A site rich in methionine and other nonpolar side chains, yet interspersed with lysine, arginine and glutamine, poses a mixed chemical problem: a binder must cover the greasy surface without stranding the polar groups. The target here, a YbaB/EbfC family nucleoid-associated protein from a Patescibacteria bacterium, presented such a site. Every structure and outcome below reflects how a predictive model saw the interface, and none was measured in a laboratory.

Target sequence: MLGKLKDMAAMRKQANDMKKTLAEEKVTGEAYHGKVRITMNGNQEIEDIDIDVEVLSAENKDTLEQEIKNAFQNATKEIQKVMARKIQSGELSLPF

Starting binder sequence: SDDFEDERERRRRRRDRRRGRREVKRKLRKIQRFLENLIKRLRKIVESDDDEAEEYREIIELFEEIKRAIELILDILAQ

Predicted structure:
Amino acid sequence: MLGKLKDMAAMRKQANDMKKTLAEEKVTGEAYHGKVRITMNGNQEIEDIDIDVEVLSAENKDTLEQEIKNAFQNATKEIQKVMARKIQSGELSLPF
Amino acid sequence: SDDFEDERERRRRRRDRRRGRREVKRKLRKIQRFLENLIKRLRKIVESDDDEAEEYREIIELFEEIKRAIELILDILAQ
């Protein structure tokens, strides 16, 4: 029993430390000429969505929905590229 | 003369980037395999019993999220 508790606590700490390291990297993906901005971290989590109020209208609904998807896709690609670059340069070390 | 030195330096930088890219891919694949094996072992523990199964499922979920992030980085590096 005591050995199982130590193993689980150590594994949980290791997983949380790795997730924390990944989450420290953030990017902002943009669309709609910079009027839609999504901030994403290295765990692929969305940390912020910022939409300029000037594009919030019923007439813009379909365009805005597509531009939000575009901003998400851009953020996803950008965080992957940034992570790869920083791991390659040694600026980011994954605990392992 | 400066043009020759610039071209030689550009070629050297390209070779260094490719070498570094391969080393990162190798390191990330080792981490990926480590996580795969760890998750497999944890799943066997969950299958056997039960008092701690929920806590092991939470830990498995955390490691699966990390593995997915590493796999996406590997996908970019493969392009």
């Amino acid at each position: 029993m005591l050995g199982k508790l130590k193993d689980m606590a150590a594994m949980r700490k290791q997983a949380n430390d790795m997730k924390k390291t990944l989450a420290e990297e953030k990017v902002t993906g943009e669309a709609y000429h910079g009027k839609v901005r999504i901030t994403m971290n290295g765990n692929q989590e969305i940390e912020d969505i910022d939409i300029d109020v000037e594009v919030l209208s019923a007439e813009n609904k379909d365009t805005l929905e597509q531009e939000i998807k575009n901003a998400f896709q851009n953020a996803t690609k950008e965080i992957q590229k940034v992570m790869a670059r920083k791991i390659q340069s040694g600026e980011l070390s994954l605990p392992f | 003369s400066d043009d020759f030195e610039d071209e030689r330096e550009r070629r050297r930088r390209r070779r260094d980037r490719r070498r570094g890219r391969r080393e990162v891919k190798r390191k990330l694949r080792k981490i990926q395999r480590f996580l795969e094996n760890l998750i497999k072992r944890l799943r066997k523990i969950v299958e056997s019993d039960d008092d701690e199964a929920e806590e092991y499922r939470e830990i498995i979920e955390l490691f699966e999220e990390i593995k997915r992030a590493i796999e996406l980085i590997l996908d970019i590096l493969a392009q």

The binder was a 79-residue minibinder with two helices joined by a loop. Each mutant carried one or more swaps in the best binder so far, called the parent.

The first mutant combined arginine 17 to tyrosine, valine 24 to methionine and phenylalanine 63 to leucine. In helix 1, the Arg17 backbone had hydrogen-bonded to target Gln88, and Val24 had touched target Ile87 and Gln88; in helix 2, Phe63 had covered target Met11 and Ala15. The mutant ranked far lower. It could not be placed reliably on the target, so no contact or single swap could be blamed.

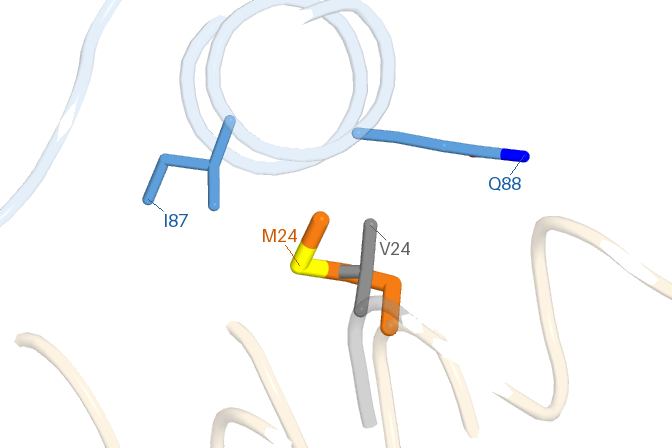
Valine 24 to methionine near target Ile87 and Gln88, with the old side chain gray, the new one orange and target residues blue. Throughout, dashed lines are the polar contacts of just the one model drawn; the description keeps to bonds found in a majority of the models.

Leucine 38 to arginine altered a helix 1 residue that had only grazed target Met11. Predicted affinity rose, and this mutant became the parent. Arg38 lay against Met11 and hydrogen-bonded to target Gln14, suggesting that its hydrocarbon stem and polar tip suited this mixed patch. Binder Phe34 and Leu35 gained contacts with target Gln14 and Met18, respectively, while the bond from binder Arg17 to target Gln88 was lost.

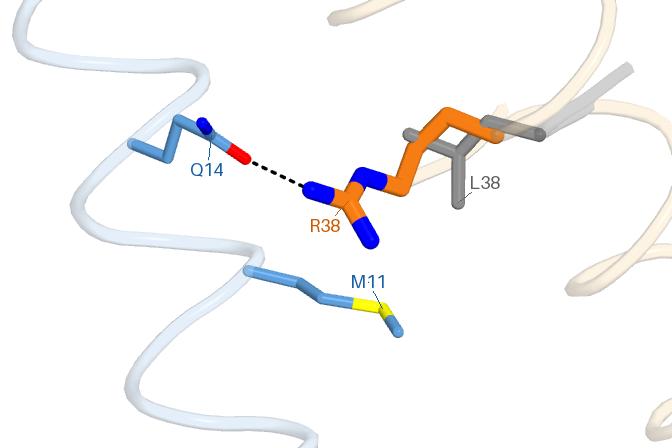
Leucine 38 to arginine, with target Met11 and Gln14.

The next mutant carried isoleucine 31 to valine, glutamate 55 to arginine and leucine 72 to tyrosine. Ile31, in helix 1, had met target Leu94 and Phe96; in helix 2, Glu55 had touched target Met8, and Leu72 target Gln44 and Gln80. This combination underperformed in silico. Val31 no longer reached Phe96, whereas the other positions kept their partners and Arg55 added a backbone hydrogen bond to target Arg12. The lost nonpolar contact was a plausible cause, although no swap was isolated.

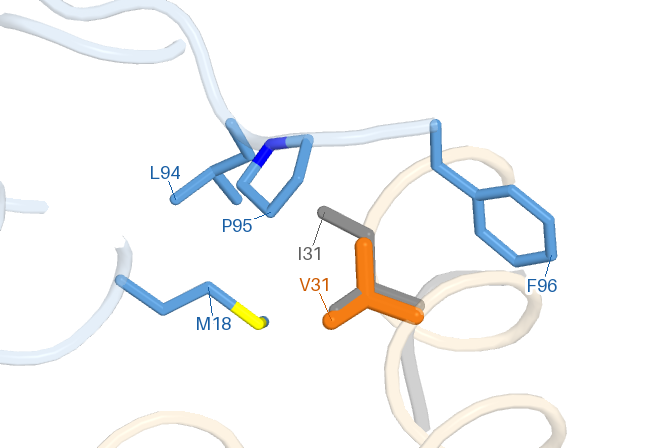
Isoleucine 31 to valine, with target Met18, Leu94, Pro95 and Phe96.

Isoleucine 59 to glutamate replaced a helix 2 side chain nestled among target Met8, Met11 and Arg12. Predicted affinity fell sharply. Glu59 formed a salt bridge with Arg12 but gave up the methionines, and the binder shifted, losing contacts such as that of its Ile31 with target Leu94. The ion pair apparently could not repay the cost of putting a charge in a nonpolar patch.

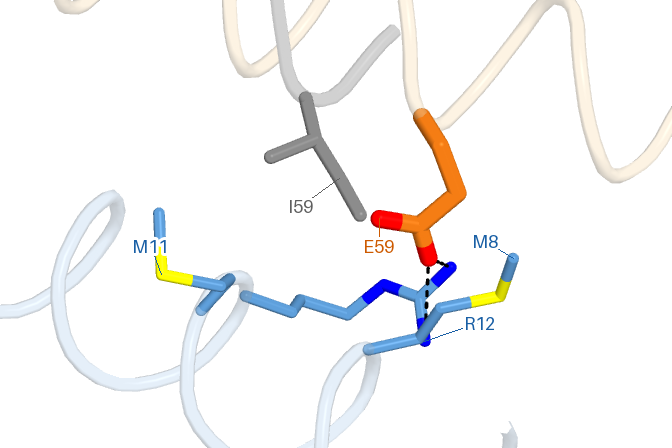
Isoleucine 59 to glutamate among target Met8, Met11 and Arg12.

Glutamate 65 to tryptophan, leucine 72 to serine and isoleucine 73 to tryptophan came together in helix 2. Glu65 had formed a salt bridge with target Lys19, close to the like charge of target Glu45; Leu72 had touched target Gln44 and Gln80, and Ile73 target Met83 and Ala84. The result was far inferior by the score. Trp65 lay against target Asn43 and Glu45, bonding to the Asn43 backbone; Ser72 hydrogen-bonded to Gln44; and Trp73 met target Leu22, Met83 and Ile87. The lost salt bridge or the added bulk may have outweighed these contacts.

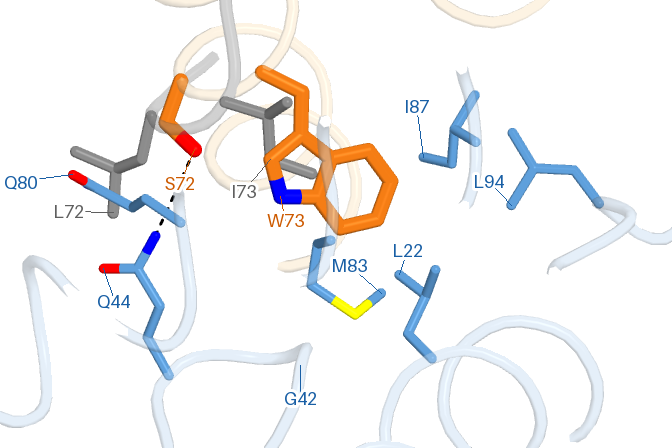
Isoleucine 73 to tryptophan and leucine 72 to serine, with target residues including Leu22, Gln44, Met83 and Ile87.

Arginine 38 to aspartate changed the residue that touched target Met11 and bonded to target Gln14. The mutant ranked far below the parent. Asp38 made no lasting contact, and binder Phe34 and Leu35 lost hold of target Gln14 and Met18. A short carboxylate probably offered neither the reach nor the nonpolar surface of arginine.

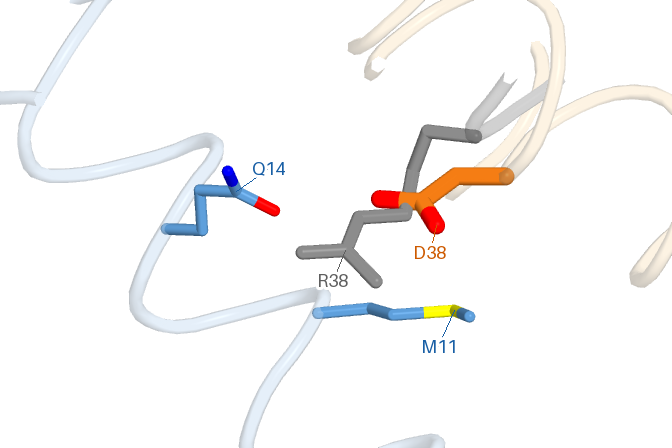
Arginine 38 to aspartate, with target Met11 and Gln14.

Valine 24 to alanine shortened the helix 1 side chain facing target Ile87 and Gln88. This mutant outperformed the parent in silico and replaced it. Ala24 still touched Ile87, and binder Arg21, Ile73 and Ile76 gained contacts with target Gln88, Ile87 and Ala84, respectively, although binder Phe34 lost target Phe96. The smaller residue may have let both helices settle closer to the target.

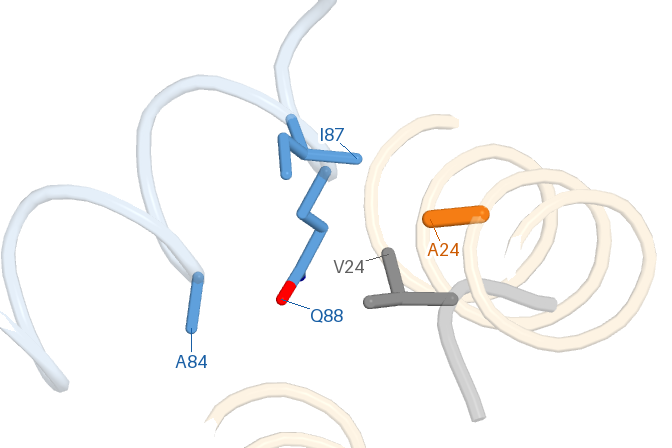
Valine 24 to alanine beside target Ala84, Ile87 and Gln88.

Phenylalanine 63 to tyrosine added a hydroxyl to the ring covering target Met11 and Ala15. The ranking was essentially unchanged, and the parent stayed. Tyr63 kept those contacts and hydrogen-bonded to target Gln14 and the Met11 backbone. The new bonds perhaps only offset the cost of removing the hydroxyl from water.

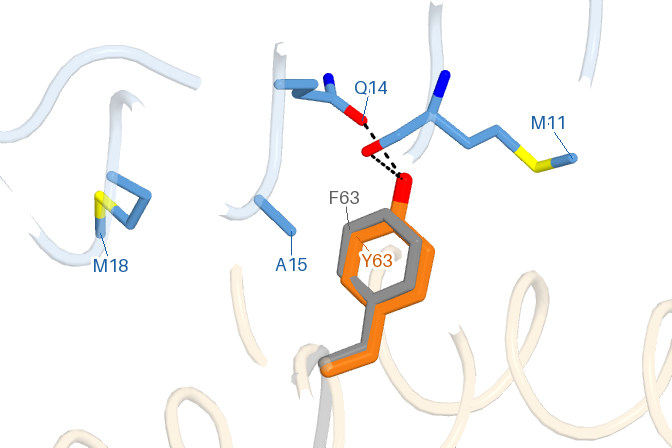
Phenylalanine 63 to tyrosine, with target Met11, Gln14, Ala15 and Met18.

Arginine 17 to aspartate reversed the charge of a residue whose backbone, in this parent, again bonded to target Gln88. Predicted affinity held about steady, and the swap was not kept. Asp17 preserved the bond, which presumably depended little on the side chain.

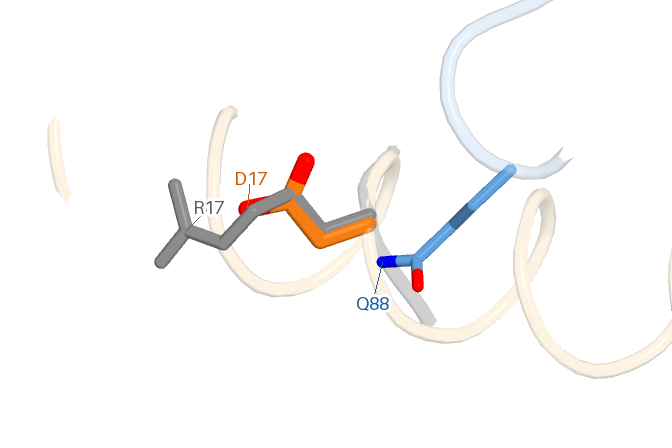
Arginine 17 to aspartate beside target Gln88.

Another mutant joined glutamate 52 to phenylalanine, phenylalanine 63 to tyrosine and isoleucine 66 to asparagine. Glu52, in the loop, had touched target Leu5 and Met8; Phe63 had covered target Met11 and Ala15; and Ile66, in helix 2, had met target Ala15, Met18 and Lys19. The mutant ranked higher, and all three swaps were carried forward. Phe52 spread across target Met1, Lys4, Leu5 and Met8. Tyr63 added a hydrogen bond to target Gln14, and Asn66 bonded to the Ala15 backbone while staying against Ala15 and Met18. Since Tyr63 alone had been neutral, the wider nonpolar coverage or the asparagine bond seemed likelier causes, but their shares could not be separated.

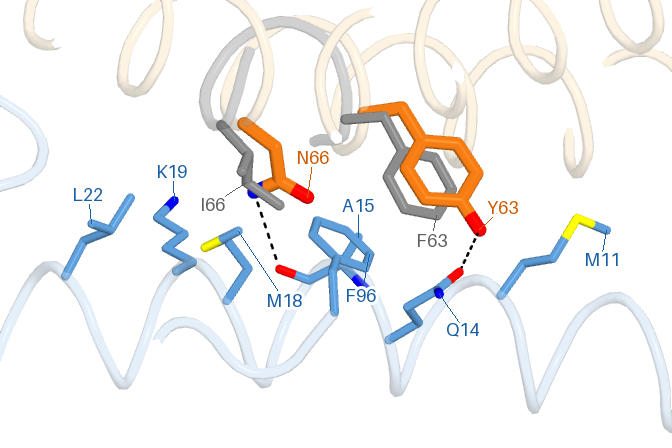
Isoleucine 66 to asparagine and phenylalanine 63 to tyrosine, with target residues including Met11, Gln14, Ala15 and Met18.

Leucine 62 to proline changed a helix 2 residue resting on target Ala15. By the score, the mutant was inferior. Pro62 still touched Ala15, binder Asn66 lost its packing there, and some contacts appeared elsewhere. Proline cannot donate a backbone hydrogen bond, so strain in the helix was a reasonable explanation.

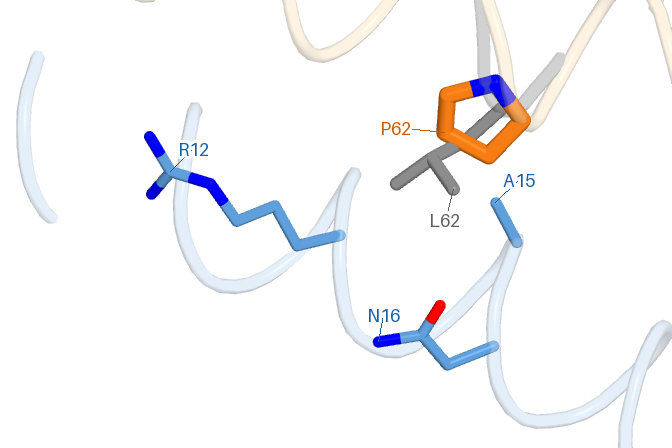
Leucine 62 to proline, with target Arg12, Ala15 and Asn16.

Glutamine 32 to leucine, leucine 35 to isoleucine and lysine 40 to arginine were combined in helix 1. Of the old residues, only Leu35 had a steady partner, target Phe96. The mutant ranked about level with the parent and was set aside. Ile35 retained that contact while Leu32 and Arg40 stayed unengaged, which probably left the interface much as before.

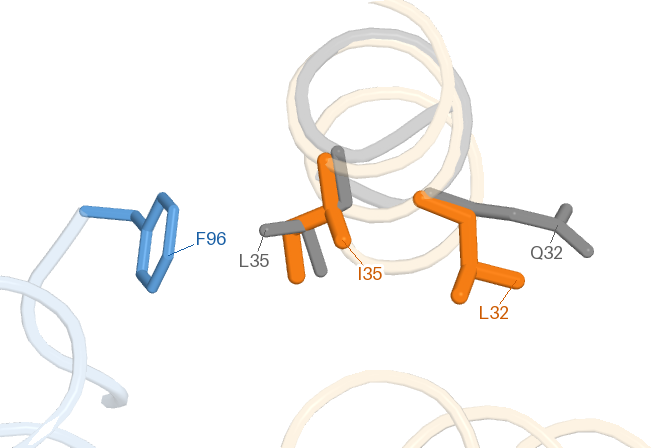
Leucine 35 to isoleucine and glutamine 32 to leucine, with target Phe96.

Alanine 69 to asparagine enlarged a helix 2 residue that had only brushed target Leu22 and Gly42. Performance in silico was comparable, so the parent stood. Asn69 touched target Leu22 and Asn43 and hydrogen-bonded to the latter; the contacts did not explain the lack of gain.

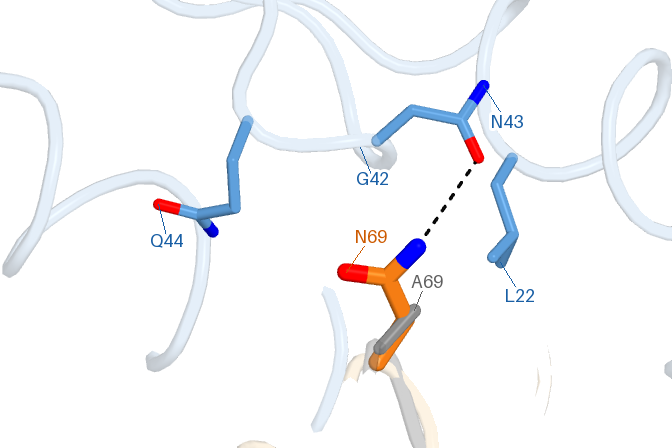
Alanine 69 to asparagine near target Leu22, Gly42, Asn43 and Gln44.

Isoleucine 59 to leucine revisited the position among target Met8, Met11 and Arg12. Predicted affinity scarcely moved, and Ile59 was retained. Leu59 reached the same partners. Taken with the glutamate result, this suggested that nonpolar character mattered more here than branching.

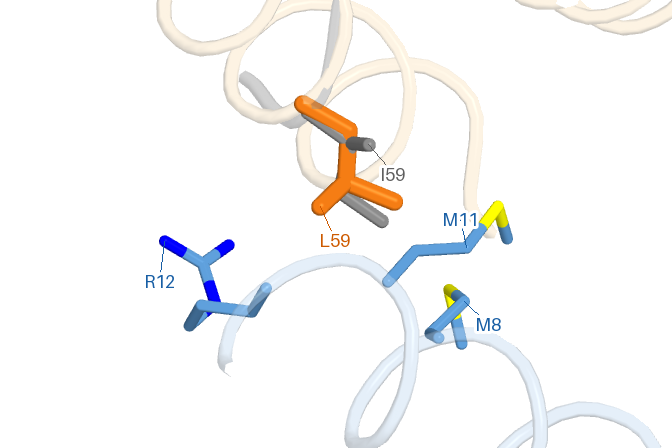
Isoleucine 59 to leucine among target Met8, Met11 and Arg12.

Leucine 72 to serine, now made alone, replaced a side chain lying against target Gln44. The mutant was roughly equivalent by the score and was not adopted. Ser72 hydrogen-bonded to Gln44, apparently a fair trade for the packing. This hinted that the tryptophans had driven the earlier large loss, although the parent had since changed.

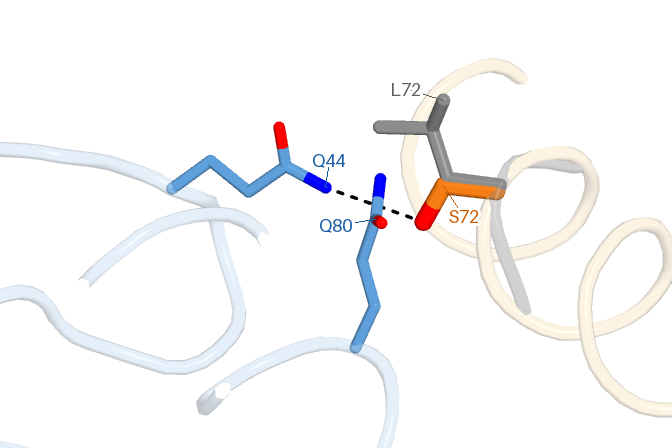
Leucine 72 to serine, with target Gln44 and Gln80.

Arginine 41 to lysine altered a helix 1 residue with no persistent target contact. The ranking stayed about the same, as did the choice of parent. Lys41 also found no partner, so the target probably sensed little of this charge-preserving swap.

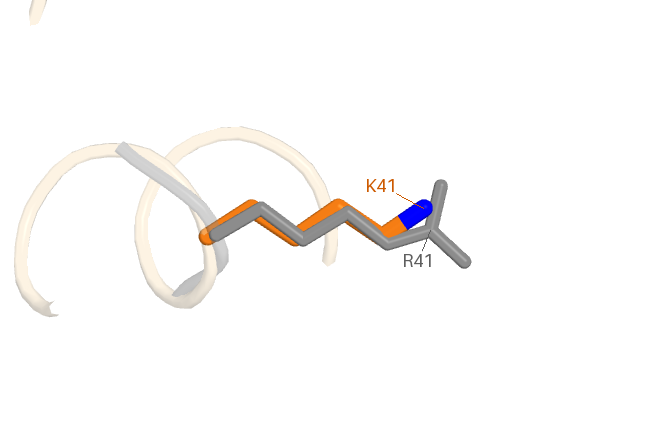
Arginine 41 to lysine, with no target residue near enough to be drawn.

The best design overall was the parent carrying Ala24, Arg38, Phe52, Tyr63 and Asn66. It ranked far higher than the starting binder, and its interface was predicted with confidence.

Final binder sequence: SDDFEDERERRRRRRDRRRGRREAKRKLRKIQRFLENRIKRLRKIVESDDDFAEEYREIIELYEENKRAIELILDILAQ

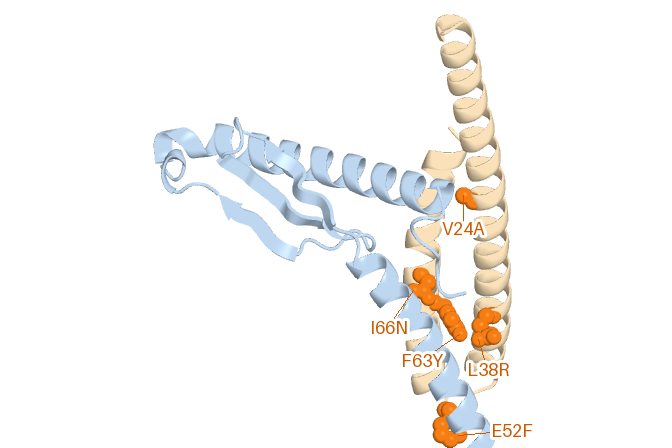
The final complex, with the target pale blue, the binder pale orange and side chains that differ from the start as orange spheres.

Overall, the predictions favored nonpolar cover for target Met8 and Met11: isoleucine or leucine at binder position 59, supported by Leu42, Tyr56 and an aromatic ring at 63. Arginine was preferred at binder position 38, although its bond to target Gln14 was absent from the final model, where binder Tyr63 served that partner. Binder Phe52 and Asn66 were favored as part of a combination with Tyr63. Near target Ala84 and Ile87, the preferred binder had a small residue at 24 alongside the aliphatic Ile73, Ile76 and Leu77, while its Ile31, Phe34 and Leu35 gathered around target Phe96. Binder Glu58 and Glu65 paired with target Arg12 and Lys19.

The predictions disfavored acidic residues at binder positions 38 and 59 and proline at 62. Less certainly, because the swaps came in groups, they argued against methionine at 24, valine at 31, leucine at 63 and tryptophans at 65 and 73. Added hydrogen bonds at 63, 69 or 72 brought no clear predicted gain alone, and a new salt bridge at 59 was no substitute for covering the target's methionines.